# Reshaping a nanobody against ThiS

Our target is the bacterial thiamine biosynthesis protein ThiS.

Target sequence: MNLTVNGETRTFHDVADVAALVNALGLDPRKVAVERNLEIVPRSAYSATALAEGDRIEIVHFIGGG

Starting nanobody, numbered sequentially like the target: QVQLQESGGGLVQPGGSLRLSCAASGFDDPKGQKSWVRQAPGEGREWVSVILLRSGRPYYVDSVKGRFTIARDNVKNTLYLLMDSLKSDDTAVYYCAKEPFINIGDELAYWGQGTQVTVSS

Computed backbone of the complex, before any changes:
């Protein structure tokens, strides 16, 4: 599946939803924010938000404690 | 390797304003994100604001929304944090950080040395 992540096209294997993408990037889902096609994906919806070929994903990683 | 230097901290009264600067030198990849992170005495680091470098989209921790503004000047290679309506809880060392690219399992942030902000009457 080809996605645009933070403005760069990347190929991912077996990423069916936003939760899978966050894990594939090695990121803690509690420390990120995700927008799919310019819409914020709430953290509670990561597993319910399917990804499609060519989706535009913006991921912000929040450094520090929480 | 990007090198970051913060400035603009100081002592200010509650309700006051400050503008922090983060000057970048060396190789500063136009991808990834830049962050302001603060650390109060005896506490862990807390993110304050983040900007995605490609889109320019800003993010703020809830406690600073409406009071702080992240901005950048691409000509000067400088990131700013405009802080208004400062409170005693904002007292901390403020760091600028760069994550050059979100990638699987190996991204390291580059950190400045920090600038002290003290909000006290």
């Amino acid at each position: 599946m080809n996605l645009t992540v933070n403005g760069e096209t990347r190929t991912f294997h077996d990423v069916a939803d936003v939760a899978a993408l966050v894990n594939a990037l090695g990121l803690d889902p509690r420390k990120v924010a995700v927008e799919r096609n310019l819409e914020i994906v709430p953290r509670s919806a990561y597993s319910a938000t399917a990804l499609a070929e060519g989706d535009r994903i913006e991921i912000v990683h929040f450094i520090g404690g929480g | 390797q990007v090198q970051l230097q913060e400035s603009g901290g100081g002592l200010v009264q509650p309700g006051g304003s400050l503008r922090l600067s983060c000057a970048a030198s060396g190789f500063d990849d136009p991808k990834g994100q830049k962050s302001w992170v603060r650390q109060a005495p005896g506490e862990g680091r807390e993110w304050v604001s983040v900007i995605l470098l490609r889109s320019g989209r800003p993010y703020y921790v809830d406690s600073v929304k409406g009071r702080f503004t992240i901005a950048r000047d691409n000509v000067k290679n400088t990131l700013y944090l405009l802080m208004d309506s400062l409170k005693s809880d904002d007292t901390a060392v403020y760091y600028c950080a760069k994550e050059p690219f979100i990638n699987i399992g190996d991204e390291l942030a580059y950190w400045g040395q920090g600038t002290q902000v003290t909000v006290s009457s």

Every structure and outcome here comes from computer prediction rather than measurement.

## Round 1: Position 59

We begin with valine in place of the binder's Tyr59, a CDR2 residue that rests against the target's Ala33, Val60 and Phe62 and hydrogen-bonds to Glu35. Predicted affinity is lower, so the starting design remains the running best. The variant cannot be placed reliably on the target; perhaps valine is too short to cover this patch.

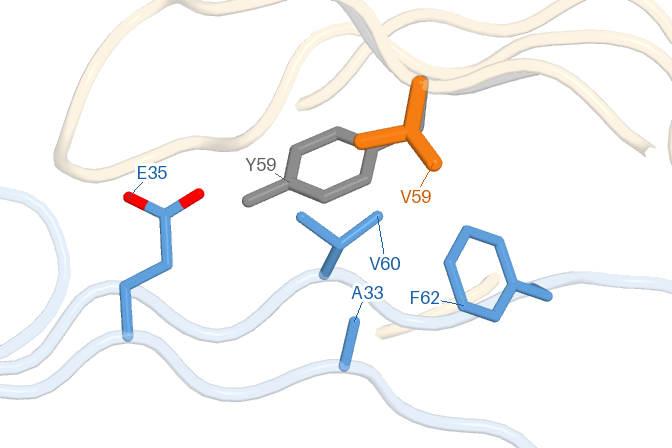
Valine (orange) in place of Tyr59 (gray), overlaid on the earlier pose, with target Ala33, Glu35, Val60 and Phe62 (blue). In every panel, a dashed line is a polar contact in that particular model; the text counts only contacts that most of the models share.

## Round 2: Position 59

Now take phenylalanine in place of Tyr59, removing only the hydroxyl that bonds to the target's Glu35. It ranks about the same, and we keep tyrosine. The ring still meets target Val60 and Phe62, which suggests that it matters more than the hydrogen bond.

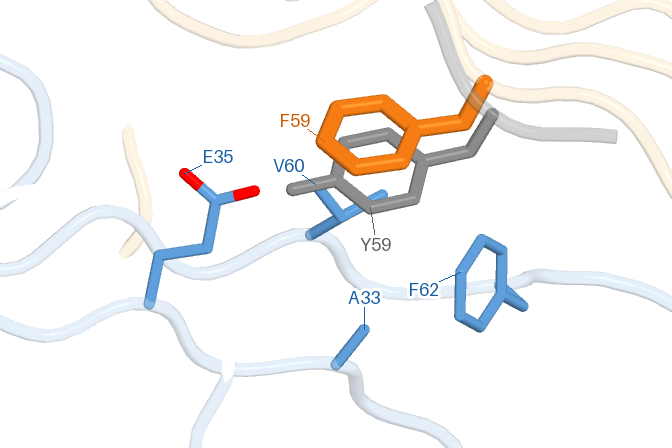
Phenylalanine in place of Tyr59, with target Ala33, Glu35, Val60 and Phe62.

## Round 3: Positions 31, 57 and 105

Here we have tyrosine in place of Lys31, histidine in place of Arg57 and threonine in place of Gly105. The lysine and arginine form salt bridges with the target's Glu8 and Glu35, respectively, while the glycine grazes its Leu25 and Gly26.

Predicted affinity hardly moves, and none is kept. Tyrosine only brushes Glu8, histidine lies against target Glu58, and threonine finds no lasting partner. Both salt bridges are gone, so neither seems essential.

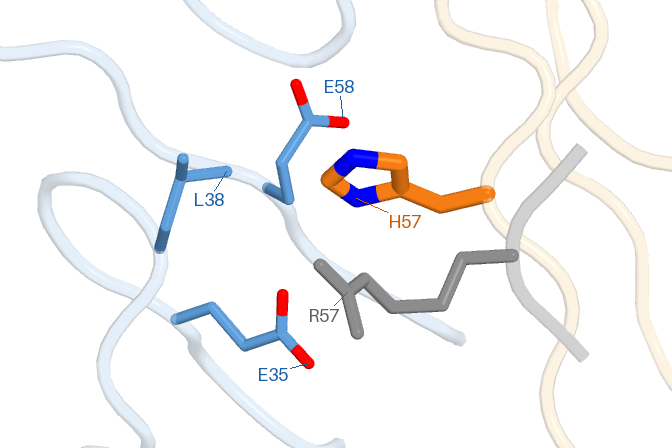
Histidine in place of Arg57, with target Glu35, Leu38 and Glu58.

## Round 4: Position 109

In CDR3, we try tyrosine in place of Ala109, which just reaches the target's Ile63. The change is predicted to be harmless but no help, so the running best stands. Tyrosine hydrogen-bonds to target His61 and leans on Ile63, but the binder's Glu99 loses its own contact with Ile63, possibly offsetting the gain.

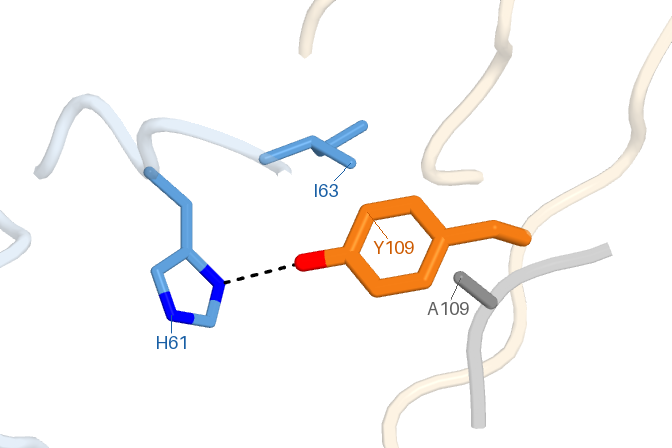
Tyrosine in place of Ala109, with target His61 and Ile63.

## Round 5: Position 31

What about threonine in place of Lys31, the salt-bridge partner of the target's Glu8? The design ranks level with the running best, and lysine stays. Threonine makes no consistent target contact, another hint that this charge pair contributes little.

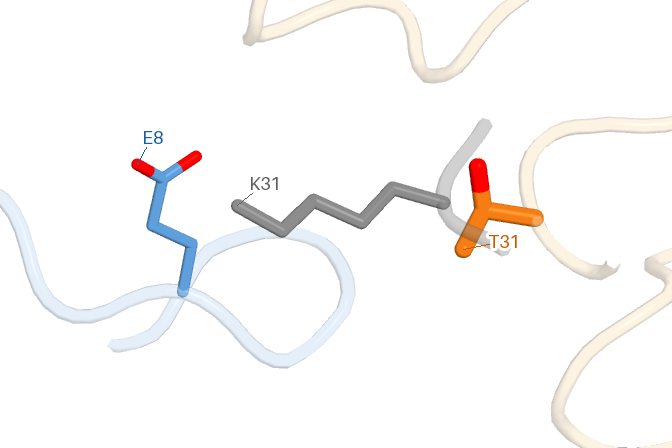
Threonine in place of Lys31, with target Glu8.

## Round 6: Position 55

Next comes threonine in place of Ser55, which skims the target's Glu58. This ranks better and becomes the running best. Threonine settles against Glu58, and the binder's Arg54 gains a salt bridge to that same glutamate. The added methyl group may help seat this stretch of CDR2.

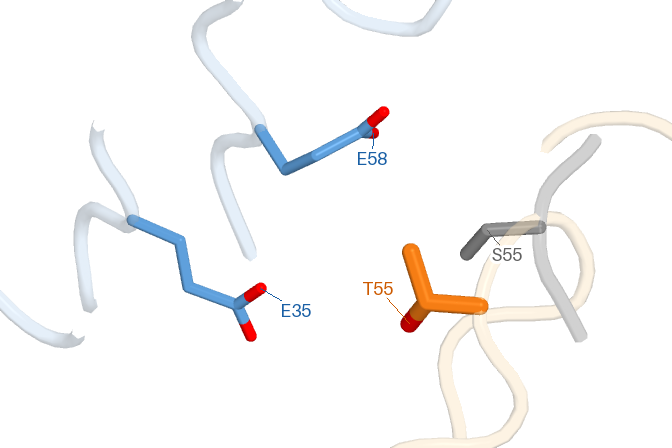
Threonine in place of Ser55, with target Glu35 and Glu58.

## Round 7: Positions 33, 105 and 109

We combine serine in place of Gln33, proline in place of Gly105 and tyrosine in place of Ala109. The glutamine touches the target's His61 and hydrogen-bonds to its backbone, the glycine has no regular partner, and the alanine grazes target Ile63.

The result is expected to be a stronger binder, and all three changes go forward. Tyrosine again engages His61 and Ile63, while serine and proline make no sustained target contact. Proline might stiffen CDR3, but tyrosine alone was neutral earlier, and we cannot credit any single change.

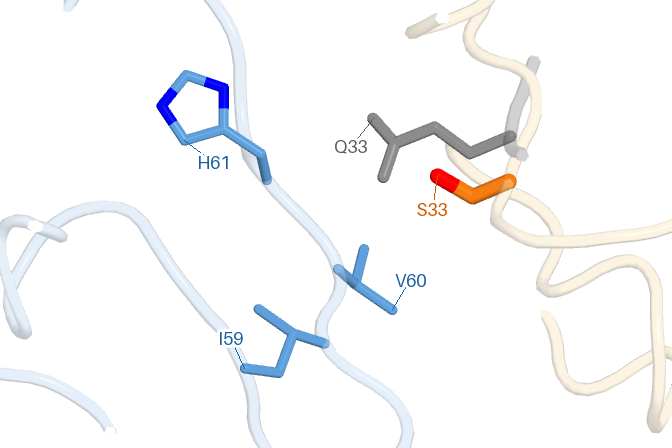
Serine in place of Gln33, with target Ile59, Val60 and His61.

## Round 8: Position 52

Back in CDR2, consider asparagine in place of Leu52, which sits against the target's Glu58 and Val60. Predicted affinity is about the same, so leucine stays. Asparagine only brushes those residues and Glu35, while the binder's Arg54 picks up target Asn6. Leucine's packing may be modest enough to trade away.

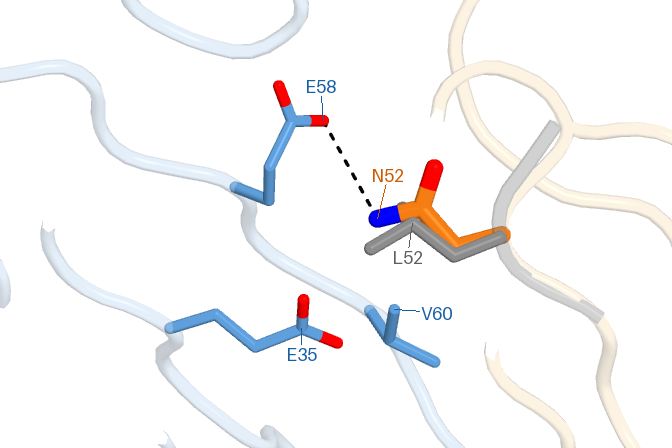
Asparagine in place of Leu52, with target Glu35, Glu58 and Val60.

## Round 9: Position 52

At the same spot over the target's Glu58 and Val60, we put isoleucine in place of Leu52. Predicted affinity is higher, giving us a new running best. Isoleucine keeps both contacts and adds target Glu35. These side chains are isomers, so the benefit probably comes from shape, with the branch now nearer the backbone.

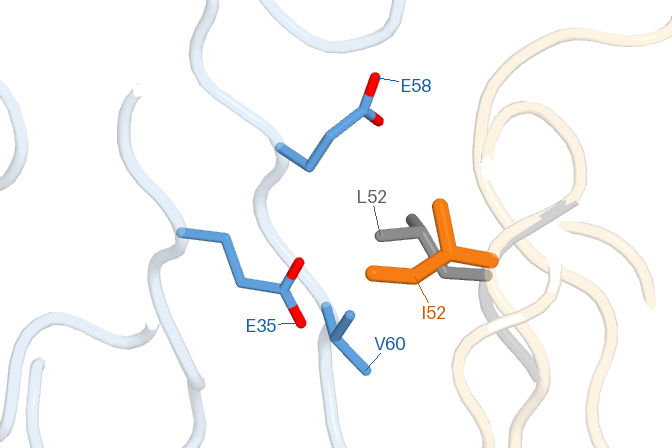
Isoleucine in place of Leu52, with target Glu35, Glu58 and Val60.

## Round 10: Positions 31, 52 and 102

This round brings histidine in place of Lys31, alanine in place of Ile52 and tryptophan in place of Ile102. On the target, the first of those old residues touches Gly7 and Glu8, the second Glu35, Glu58 and Val60, and the third Leu27 and Ile59.

The design ranks far worse and is dropped. Histidine and alanine make only glancing contacts, and tryptophan lies against target Asn6, Arg10 and Leu25 instead. Lost hydrophobic packing is a plausible cause, though we cannot separate the three effects.

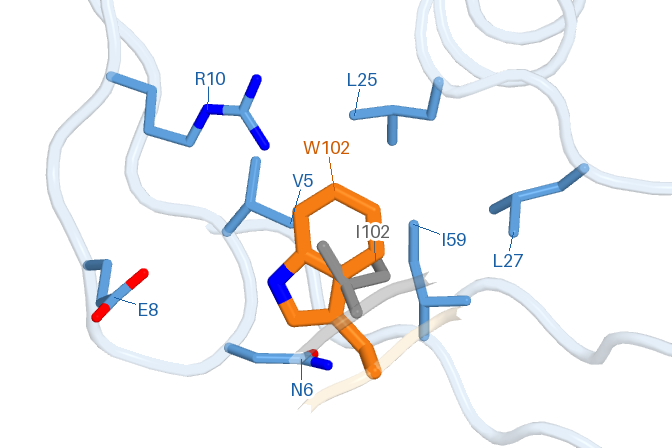
Tryptophan in place of Ile102, with target residues including Asn6, Arg10, Leu25, Leu27 and Ile59.

## Round 11: Position 103

Now we try isoleucine in place of Asn103, which hydrogen-bonds to the backbone of the target's Leu25 and touches Leu27. The change is predicted to be harmful, and we leave it behind. Isoleucine contacts target Asn6, Leu27 and Ile59, but the binder's Ile102 loses the latter two. It seems to displace its neighbor while giving up a hydrogen bond.

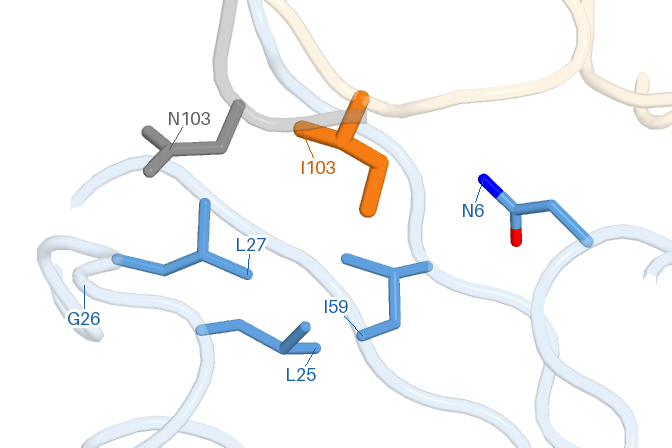
Isoleucine in place of Asn103, with target Asn6, Leu25, Gly26, Leu27 and Ile59.

## Round 12: Position 54

Consider proline in place of Arg54, which pairs with the target's Glu58 but also sits near its positively charged Arg56. Predicted affinity is much lower, so arginine stays. No dependable binding arrangement emerges. Proline cannot form the salt bridge and restricts the backbone, and either could be responsible.

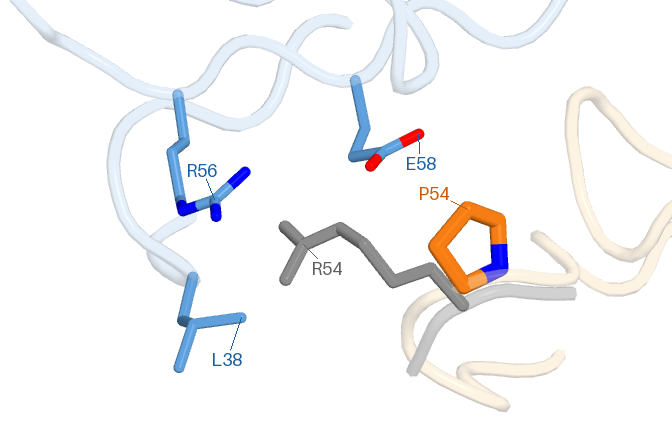
Proline in place of Arg54, overlaid on the earlier pose, with target Leu38, Arg56 and Glu58.

## Round 13: Position 59

Next is glutamine in place of Tyr59, whose ring covers the target's Ala33, Val60 and Phe62 and whose hydroxyl bonds to Glu35. This is expected to be a much weaker binder and is set aside. Glutamine meets target Ile40 instead, the nanobody shifts, and its Trp47 loses a backbone hydrogen bond to target Ile63. Together with valine and phenylalanine, this points to a need for an aromatic ring.

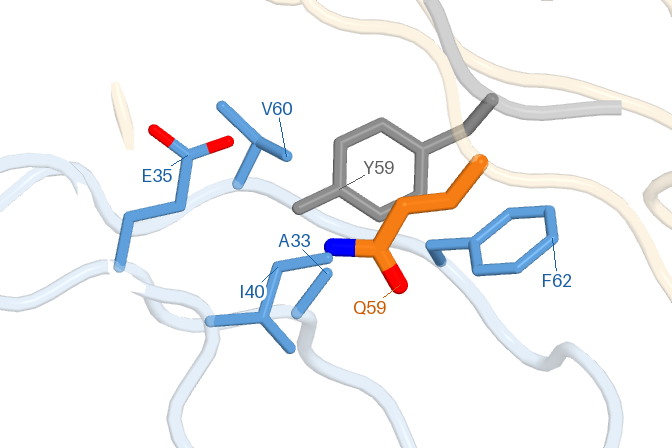
Glutamine in place of Tyr59, with target Ala33, Glu35, Ile40, Val60 and Phe62.

## Round 14: Position 106

What happens with asparagine in place of Asp106, which lies against the target's Ile63? The variant ranks far worse, and we keep aspartate. Asparagine has no stable target contact, and the binder's Asn103 lets go of target Leu25 and Leu27. The charge may help shape CDR3, although the contacts do not show how.

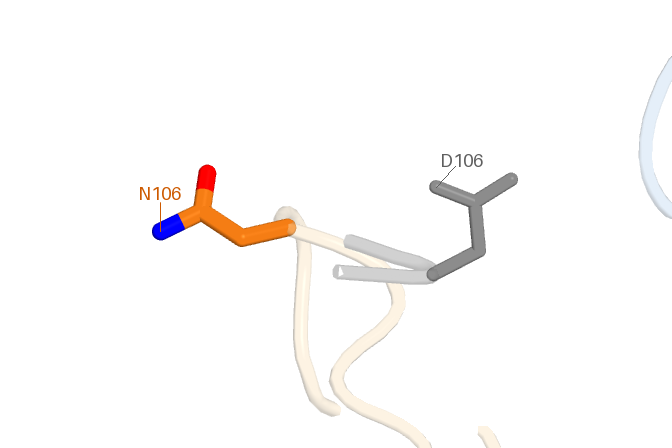
Asparagine in place of Asp106, with the old binder overlaid on the new pose and no target residue close enough to draw.

## Round 15: Position 52

We turn to tyrosine in place of Ile52, which nestles among the target's Glu35, Glu58 and Val60. The change is predicted to be very harmful and is not kept. Tyrosine still touches Glu58 and Val60 and hydrogen-bonds to target Asn6 and Glu58, but the binder's Lys31, Ile102 and Asp106 all lose contacts. Its bulk probably disturbs the wider fit more than the new bonds can repay.

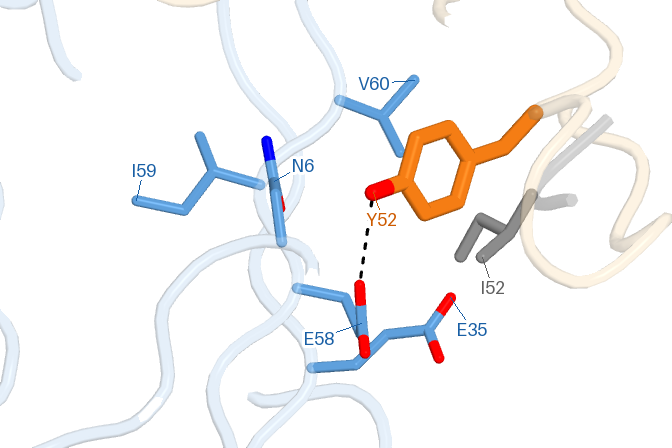
Tyrosine in place of Ile52, with target Asn6, Glu35, Glu58, Ile59 and Val60.

## Round 16: Position 50

Nearby, we put phenylalanine in place of Val50, which rests on the target's Val60 and Phe62. Predicted affinity is far lower, and valine remains. The ring meets target Ala33 and Phe62, the nanobody moves, and its Trp47 loses both packing and backbone bonding with target Ile63. There appears to be too little room for a ring here.

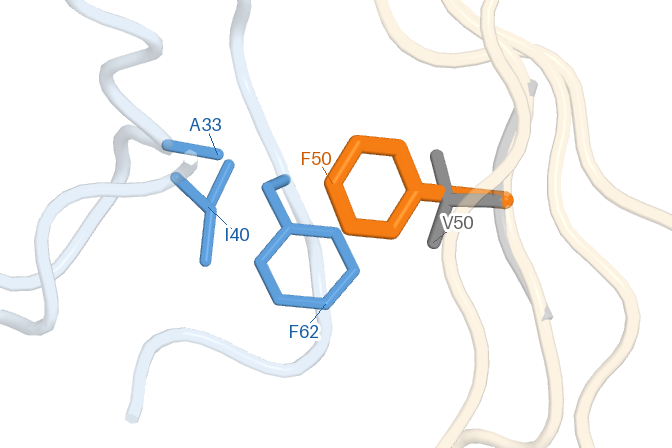
Phenylalanine in place of Val50, with the old binder overlaid on the new pose, beside target Ala33, Ile40 and Phe62.

## Round 17: Position 103

Now take lysine in place of Asn103, the residue that holds the target's Leu25 backbone and touches Leu27. It ranks much worse, leaving the running best unchanged. Lysine merely grazes target Arg10. Since isoleucine also ranked worse, this site seems to prefer a short polar side chain that can bond to the backbone.

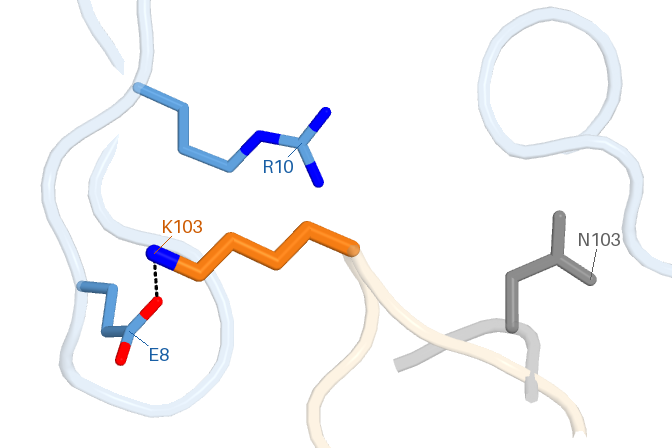
Lysine in place of Asn103, with the old binder overlaid on the new pose, beside target Glu8 and Arg10.

## What ThiS wants from a binder

The overall best is the design from round 9. It carries serine in place of Gln33, isoleucine in place of Leu52, threonine in place of Ser55, proline in place of Gly105 and tyrosine in place of Ala109. It ranks far better than the start, though confidence in its predicted interface is only moderate.

Final sequence: QVQLQESGGGLVQPGGSLRLSCAASGFDDPKGSKSWVRQAPGEGREWVSVIILRTGRPYYVDSVKGRFTIARDNVKNTLYLLMDSLKSDDTAVYYCAKEPFINIPDELYYWGQGTQVTVSS

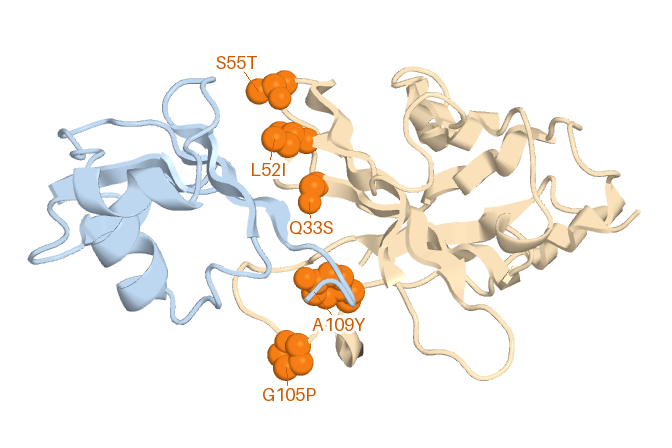
The whole final complex, with the target pale blue, the binder pale orange and side chains that differ from the start as orange spheres.

The predictions favor close coverage of the target's stretch from Val60 to Ile63. On the binder, that means an aromatic ring at 59, a compact valine at 50 and isoleucine at 52. Framework residues Val37, Trp47 and Trp111 gather around target Ile63, joined by the binder's Tyr109, which was part of an improvement only alongside Ser33 and Pro105.

Around that core, they favor threonine at binder position 55 and arginine at 54, facing target Glu58. In CDR3, they favor keeping aspartate at 106 and asparagine at 103, beside the hydrophobic Ile102. The starting salt bridges from binder positions 31 and 57 appear more dispensable.

The changes to avoid, on these predictions, are bulky rings at 50 or 52, loss of the ring at 59, proline at 54, a hydrophobic or long charged residue at 103, and a neutral amide at 106. A new contact seems worth having only when the rest of the interface stays seated.